Student: The target is a helix-turn-helix DNA binding domain protein from Ronaldovirus.

Target sequence: MNIYELENNASAAIGNMDQDSLECVVVSRIWNNAMNVRWLVSKRNNRGGNKPSKYMIREAISVVQEGIRIFKASGEPWNSMLPKEVQDYARACIAEGREELAR

Starting binder: SSSSSLSSSLLSILARLIRGFEKFPFFFDFRAGRYIKRKLKEDNSPTAKRLLRRLEAAEKRAKASGASSSFFSDDEAKKKK

The predicted pose of the binder on its target:
Amino acid sequence: MNIYELENNASAAIGNMDQDSLECVVVSRIWNNAMNVRWLVSKRNNRGGNKPSKYMIREAISVVQEGIRIFKASGEPWNSMLPKEVQDYARACIAEGREELAR
Amino acid sequence: SSSSSLSSSLLSILARLIRGFEKFPFFFDFRAGRYIKRKLKEDNSPTAKRLLRRLEAAEKRAKASGASSSFFSDDEAKKKK
């Protein structure tokens, strides 16, 4: 499954949540920030313009991981399970960011 | 109707989200910000008022640091709330 399919699956999973819930807000943040990791890696691999620093990619990864920790620490007020589709997408995005950090 | 007072555990979750926005202003999430502002205004407790002031300051700092909902064709796919 390619990264675009993972992204769309995660988006669809979020779309099935109660859109007026804190659960949805936290999960949507994870999805958005995972996408930001990919965007930063893409910007570093383009020849023109400003390159985001590796530090900025580290921060973006930290933001995704903090969102996951918040969701898991606060499972009591919601359905406690982070959608698998969101976990899969976040994992793939973080892996891409870590590959860039290792270069 | 969902206009009830926030529990202390929910306020703690919101505080933690706000701290993340304070720490990483470039990654401020304006959609999440609107939701959190609405919930804090509905609650209107002294803690909620303090958190609302913090969130508004974080939003201002995020705008000053160049954070933007305009990252952009990917942002159209982010309209999932």

All structures and binding effects here are computed by a model, not measured.

What happens with I to L at position 13 and F to M at position 27 of the binder?

Tutor: They are predicted to destabilize the complex strongly and are dropped. I13, in helix 1, sits against target L22, S74 and W78, while loop residue F27 meets target L40, E59, A60 and V63. The variant cannot be placed reliably, so its contacts are unknown.

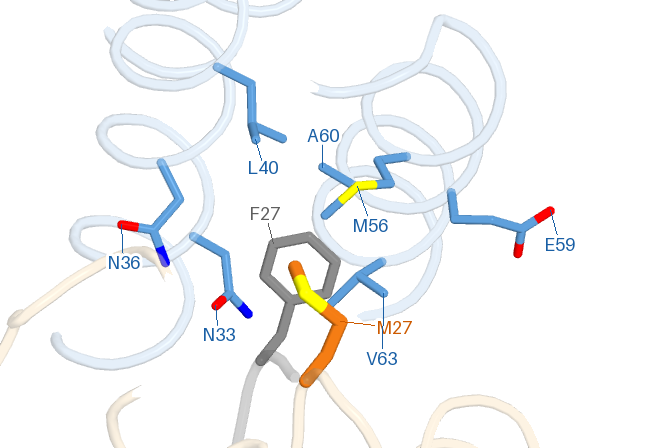
F to M at position 27, with the old side chain gray, the new one orange, and target residues including L40 and V63 blue. Only one of the repeated predictions is pictured each time, with dashes for its possible hydrogen bonds; the text goes by what most predictions agree on, which may be fewer bonds.

Student: And F to H at position 27 with K to T at position 81?

Tutor: This step is predicted to destabilize the complex, so the starting design stays. The binder shifts, and H27 retains only target V63. Position 81 has no stable contact either way, suggesting that the smaller, more polar ring suits this largely nonpolar patch poorly.

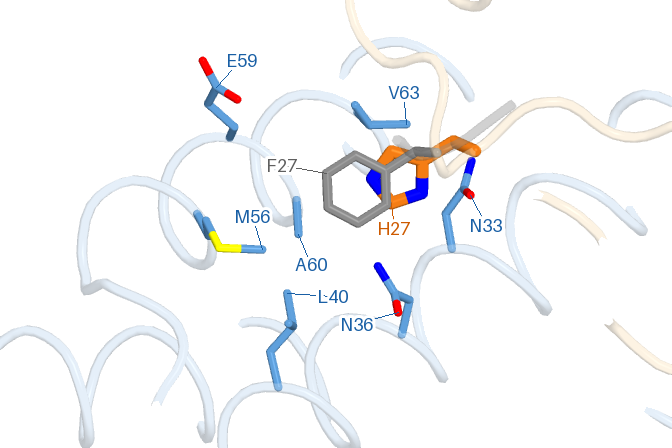
F to H at position 27, beside target L40, E59, A60 and V63.

Student: What about F to L at position 26, D to K at position 29 and Y to S at position 35?

Tutor: Strong destabilization is predicted, and none is kept. Originally F26 touches target M56, and D29 touches target R29. Y35, in helix 2, lies against target D20, L22 and V25 and hydrogen bonds to the L22 backbone. No dependable arrangement emerges, and the three effects cannot be separated.

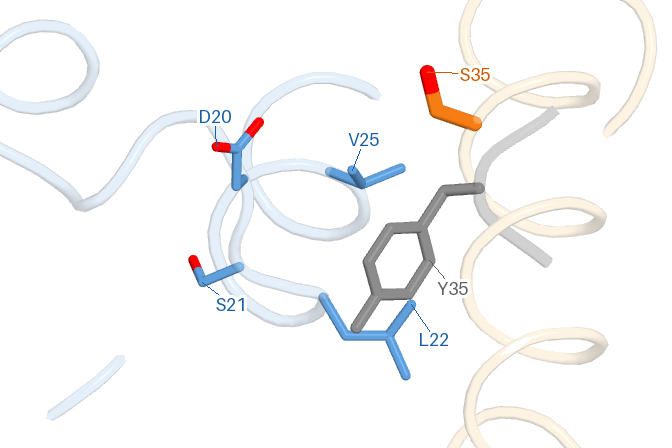
Y to S at position 35, near target D20, L22 and V25.

Student: K to F at position 80?

Tutor: Predicted stability is essentially unchanged, and it is not adopted. Neither side chain, in helix 4, consistently reaches the target.

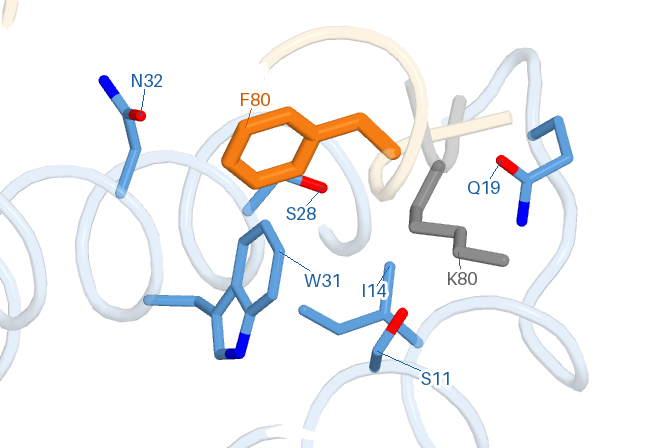
K to F at position 80, with target I14, W31 and N32.

Student: How do I to L at position 13, K to N at position 39 and K to I at position 81 fare?

Tutor: They are predicted to destabilize the complex and are discarded. L13 keeps target W78 but loses L22 and S74, while N39 and I81 make no lasting contact. The binder shifts, breaking its R16 salt bridge to target E66 and its Y35 hydrogen bond. Leucine's different branching may fit less well.

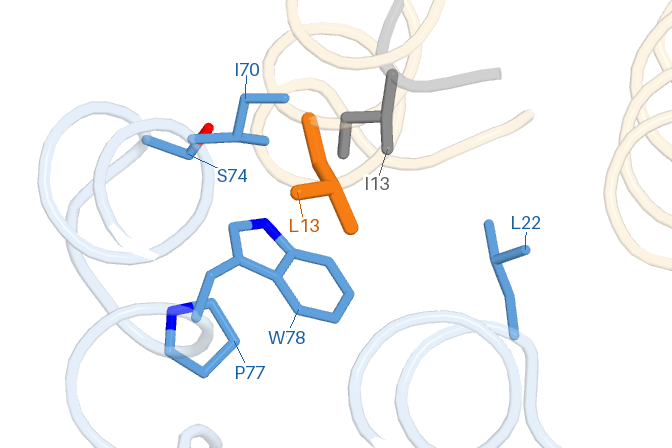
I to L at position 13, among target L22, S74 and W78.

Student: I to Y at position 13, F to Q at position 24 and K to Y at position 78?

Tutor: The prediction is a large destabilization, so these go too. No trustworthy placement remains. Tyrosine may crowd I13's site, and glutamine removes the loop ring that covers target E59, S62 and V63. Binder K78 has no regular partner to lose.

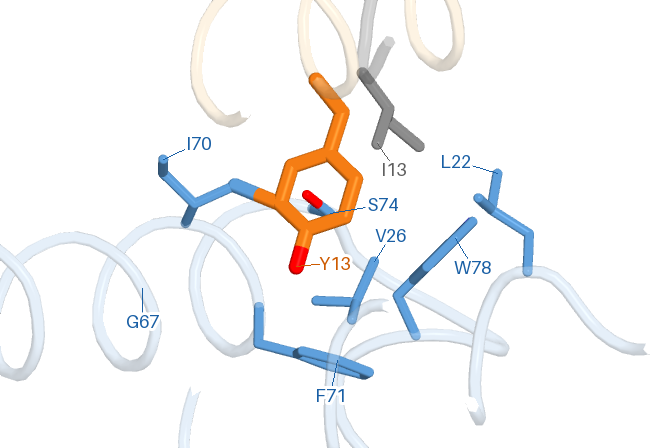
I to Y at position 13, among target L22, I70 and W78.

Student: What about D to R at position 74, with K to R at positions 80 and 81?

Tutor: Together they are predicted to stabilize the complex, giving the best design so far. These C-terminal positions have no persistent target contact before or after, so the contacts do not explain the gain.

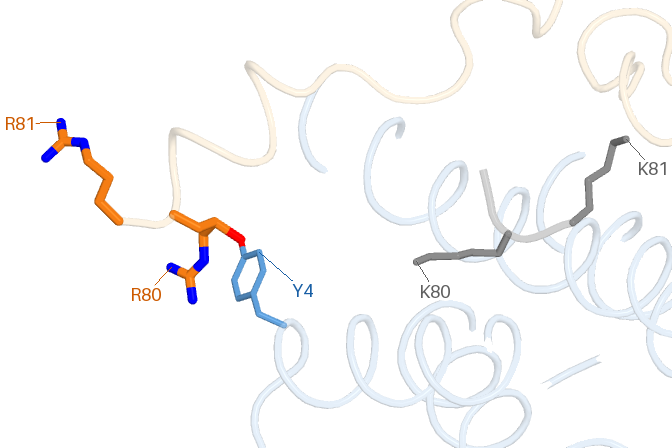
K to R at positions 80 and 81, with target Y4 and the old binder overlaid on the new pose.

Student: And I to T at position 13?

Tutor: This substitution is predicted to stabilize the complex and carries forward. In the best design so far, I13 touches target L22, E76, P77 and W78. T13 keeps L22 and hydrogen bonds to target S74. Threonine branches close to the backbone, like isoleucine, so it probably preserves the fit while adding a useful hydroxyl.

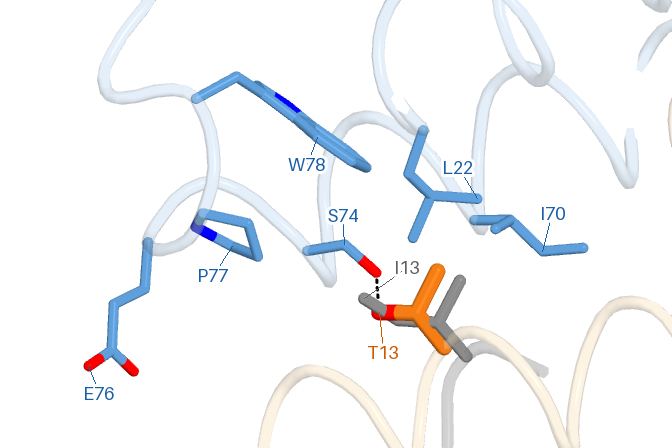
I to T at position 13, near target L22, S74 and W78.

Student: F to Y at position 24, D to R at position 29 and Y to Q at position 35?

Tutor: They are predicted to destabilize the complex severely and are set aside. The binder shifts, and Y24 trades target E59 for E66. The new arginine loses aspartate's contact with target R29, possibly through repulsion, and Q35 only grazes the surface tyrosine covers, without its hydrogen bond.

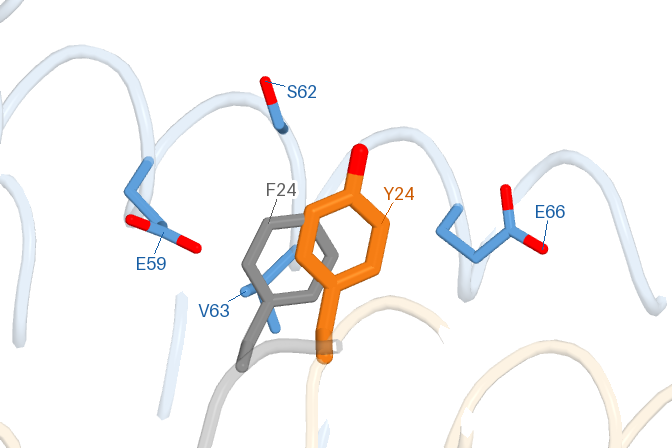
F to Y at position 24, beside target E59, S62, V63 and E66.

Student: What follows from A to L at position 32 and R to E at position 80?

Tutor: A much less stable complex is predicted, so neither stays. A32, in helix 2, just brushes target V25, whereas L32 presses against V25, V26 and R29. However, the binder moves and its R38 loses a salt bridge to target D20, so the extra bulk may act as a wedge. Position 80 also loses a faint contact with target Y4.

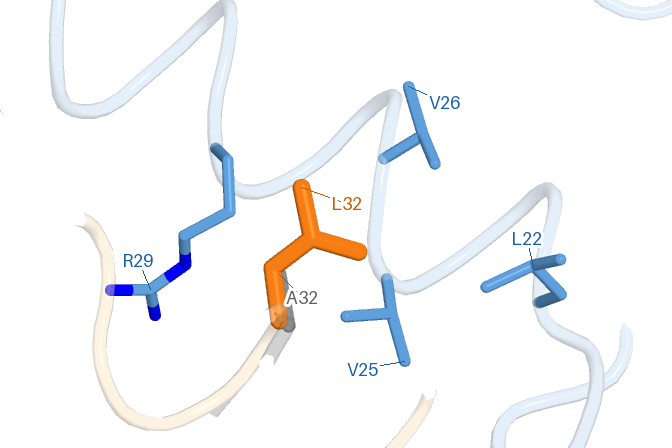
A to L at position 32, facing target V25, V26 and R29.

Student: Y to G at position 35, F to L at position 72 and E to N at position 76?

Tutor: This set is predicted to destabilize the complex greatly and is dropped. The variant has no credible placement. Binder F72 and E76 touch the target only lightly, around W39, so losing tyrosine's packing and hydrogen bond seems the likeliest cause. Glycine may also loosen helix 2.

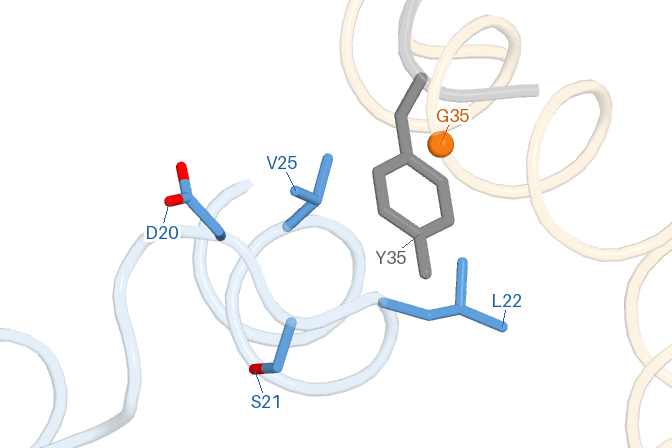
Y to G at position 35, near target S21, L22 and V25.

Student: How about Y to L at position 35, F to G at position 71 and R to H at position 81?

Tutor: Heavy destabilization is predicted, and none is retained. L35 holds only target V25, with no hydrogen bond. Loop residue F71 nestles against target W39, L40, P52 and M56, but G71 scarcely reaches W39. Position 81 stays unengaged, so the missing rings probably matter most.

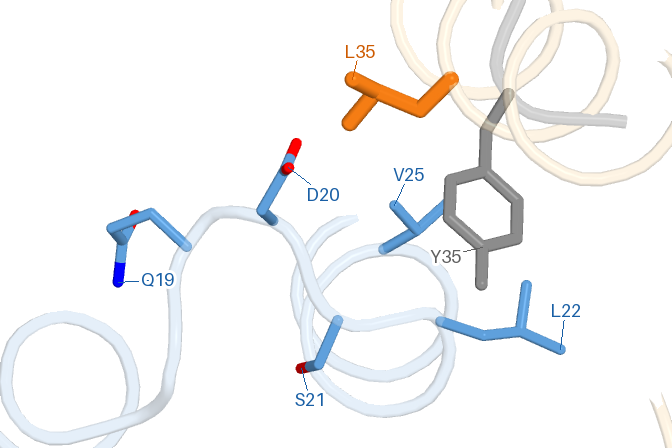
Y to L at position 35, near target S21, L22 and V25.

Student: F to W at position 21, R to V at position 31 and F to L at position 71?

Tutor: These are predicted to destabilize the complex sharply and are left behind. Beforehand, F21 rests on target R29, R31 hydrogen bonds to target S28 and the Q19 backbone, and F71 covers the target's W39 patch. The new arrangement is too uncertain to show which change matters.

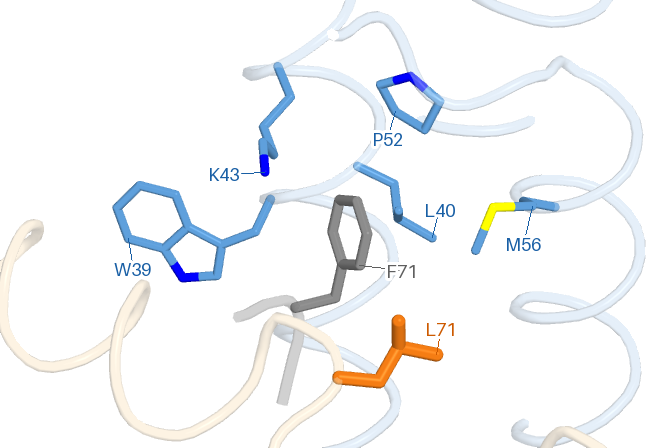
F to L at position 71, beside target W39, L40, P52 and M56.

Student: And F to M at position 26, F to W at position 27 and R to M at position 74?

Tutor: They are predicted to destabilize the complex strongly and are rejected. Yet M26 keeps target M56, W27 adds target N36 and a hydrogen bond to E59, and M74 reaches target N32. The contacts leave this result unexplained.

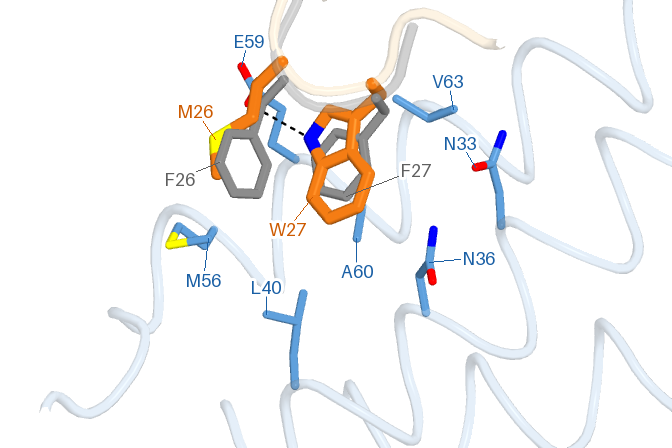
F to W at position 27 and F to M at position 26, with target N36, M56 and E59.

Student: L to H at position 17, E to D at position 76 and A to G at position 77?

Tutor: Predicted stability falls steeply, so the best design so far stands. H17 touches target V26 and I70 as leucine does, but burying a polar ring there may be costly. Positions 76 and 77 lose glancing contacts with target W39 and M35, and their new residues could weaken helix 4.

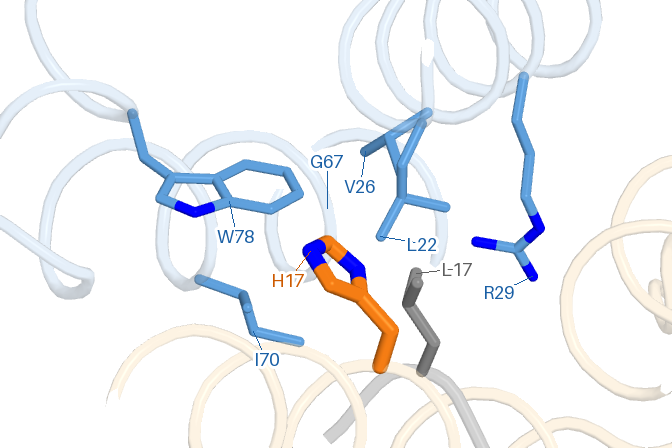
L to H at position 17, near target V26 and I70.

Student: What do R to K at position 16 and F to M at position 24 do?

Tutor: The pair is predicted to destabilize the complex greatly and is not kept. K16 still touches target I70, while M24 keeps target E59 but loses S62 and V63. That lost packing may outweigh a new salt bridge between binder D29 and target R29.

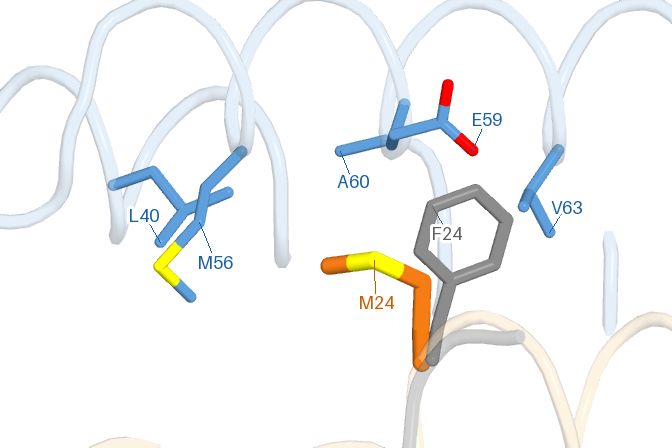
F to M at position 24, near target E59 and V63, with the old binder overlaid on the new pose.

Student: R to E at position 16, S to R at position 69 and S to G at position 70?

Tutor: Stabilization is predicted, and all three join the best design so far. E16 keeps target I70 and forms a salt bridge with target R69, a plausible source of the gain, though it is not isolated. The two loop positions have no steady partners. Elsewhere, binder S9 gains a hydrogen bond to target E76, and the F27 backbone gains one to target R29.

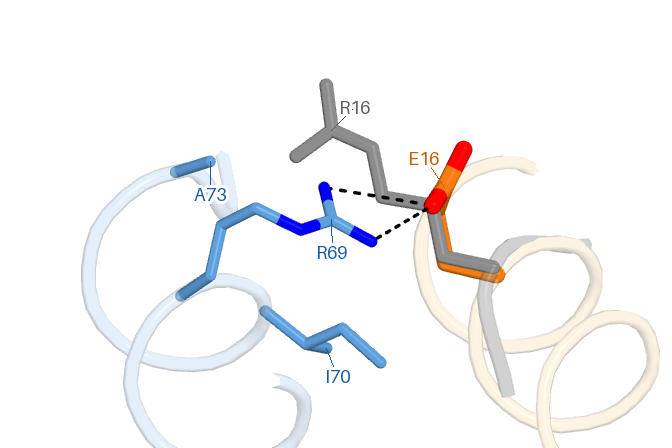
R to E at position 16, beside target R69, I70 and A73.

Student: L to S at position 10 with R to K at position 34?

Tutor: This step is predicted to stabilize the complex, and both carry forward. S10 gives up leucine's packing against target L22 and E76, but keeps the backbone hydrogen bond to E76 and adds one from its hydroxyl. Position 34 has no firm contact either way, so that polar pairing is the likelier explanation.

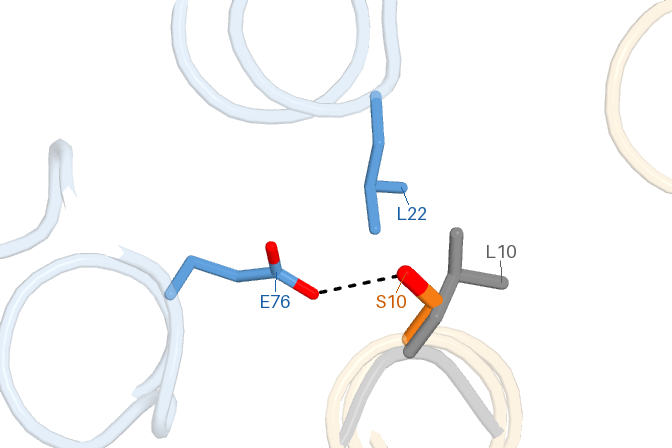
L to S at position 10, near target L22 and E76.

Student: What about D to V at position 29, Y to H at position 35 and R to L at position 38?

Tutor: They are predicted to destabilize the complex severely and are dropped. The variant cannot be positioned with confidence. D29 only skims target R29 and N32, but leucine cannot replace R38's salt bridge to target D20, and histidine may not reproduce tyrosine's reach to the target's L22 backbone.

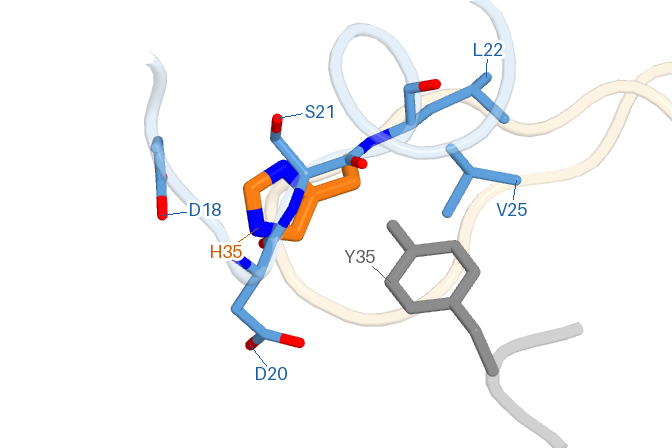
Y to H at position 35, near target D20, L22 and V25, with the variant overlaid on the earlier pose.

Student: Which design is best overall?

Tutor: The one reached with L to S at position 10 and R to K at position 34, which also carries T13, E16, R69, G70, R74, R80 and R81. Its complex is predicted to be far more stable than the starting one, with a confidently modelled interface.

Its sequence: SSSSSLSSSSLSTLAELIRGFEKFPFFFDFRAGKYIKRKLKEDNSPTAKRLLRRLEAAEKRAKASGASRGFFSRDEAKKRR

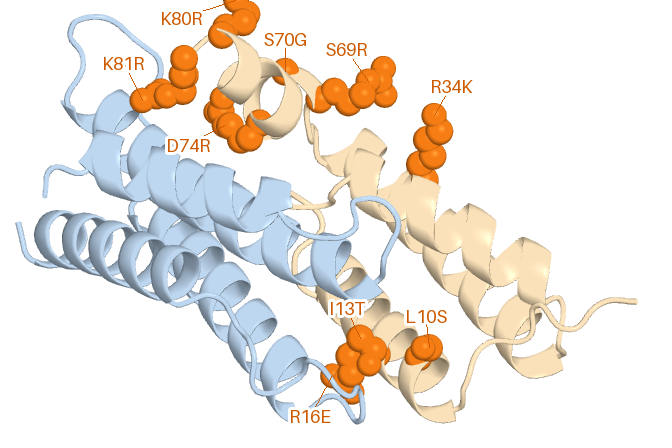
The final complex, with the target pale blue, the binder pale orange and side chains that differ from the start as orange spheres.

Student: So what does this target want from a binder?

Tutor: The predictions favor keeping phenylalanines in the binder's loops: F24 on target E59, S62 and V63, F26 on M56, F27 in the L40, A60 and V63 patch, and F71 on W39 and L40. In helix 2, they favor Y35 bonded to the target's L22 backbone, a small residue at position 32, and R38 paired with target D20.

In helix 1, they favor nonpolar L14, L17 and F21 against target L22, V26 and R29, respectively. Polar residues complete that face: serines at positions 9 and 10 for target E76, threonine at 13, and glutamate at 16 for target R69. The C-terminal arginines are favored as a group, and in the final model R74 touches target W39 while R81 pairs with target E7.

The predictions argue against replacing the interface aromatics, putting leucine or tyrosine at position 13, enlarging position 32 or making position 17 polar. Most of these preferences are inferred from combined substitutions, and only threonine at position 13 shows a predicted gain on its own.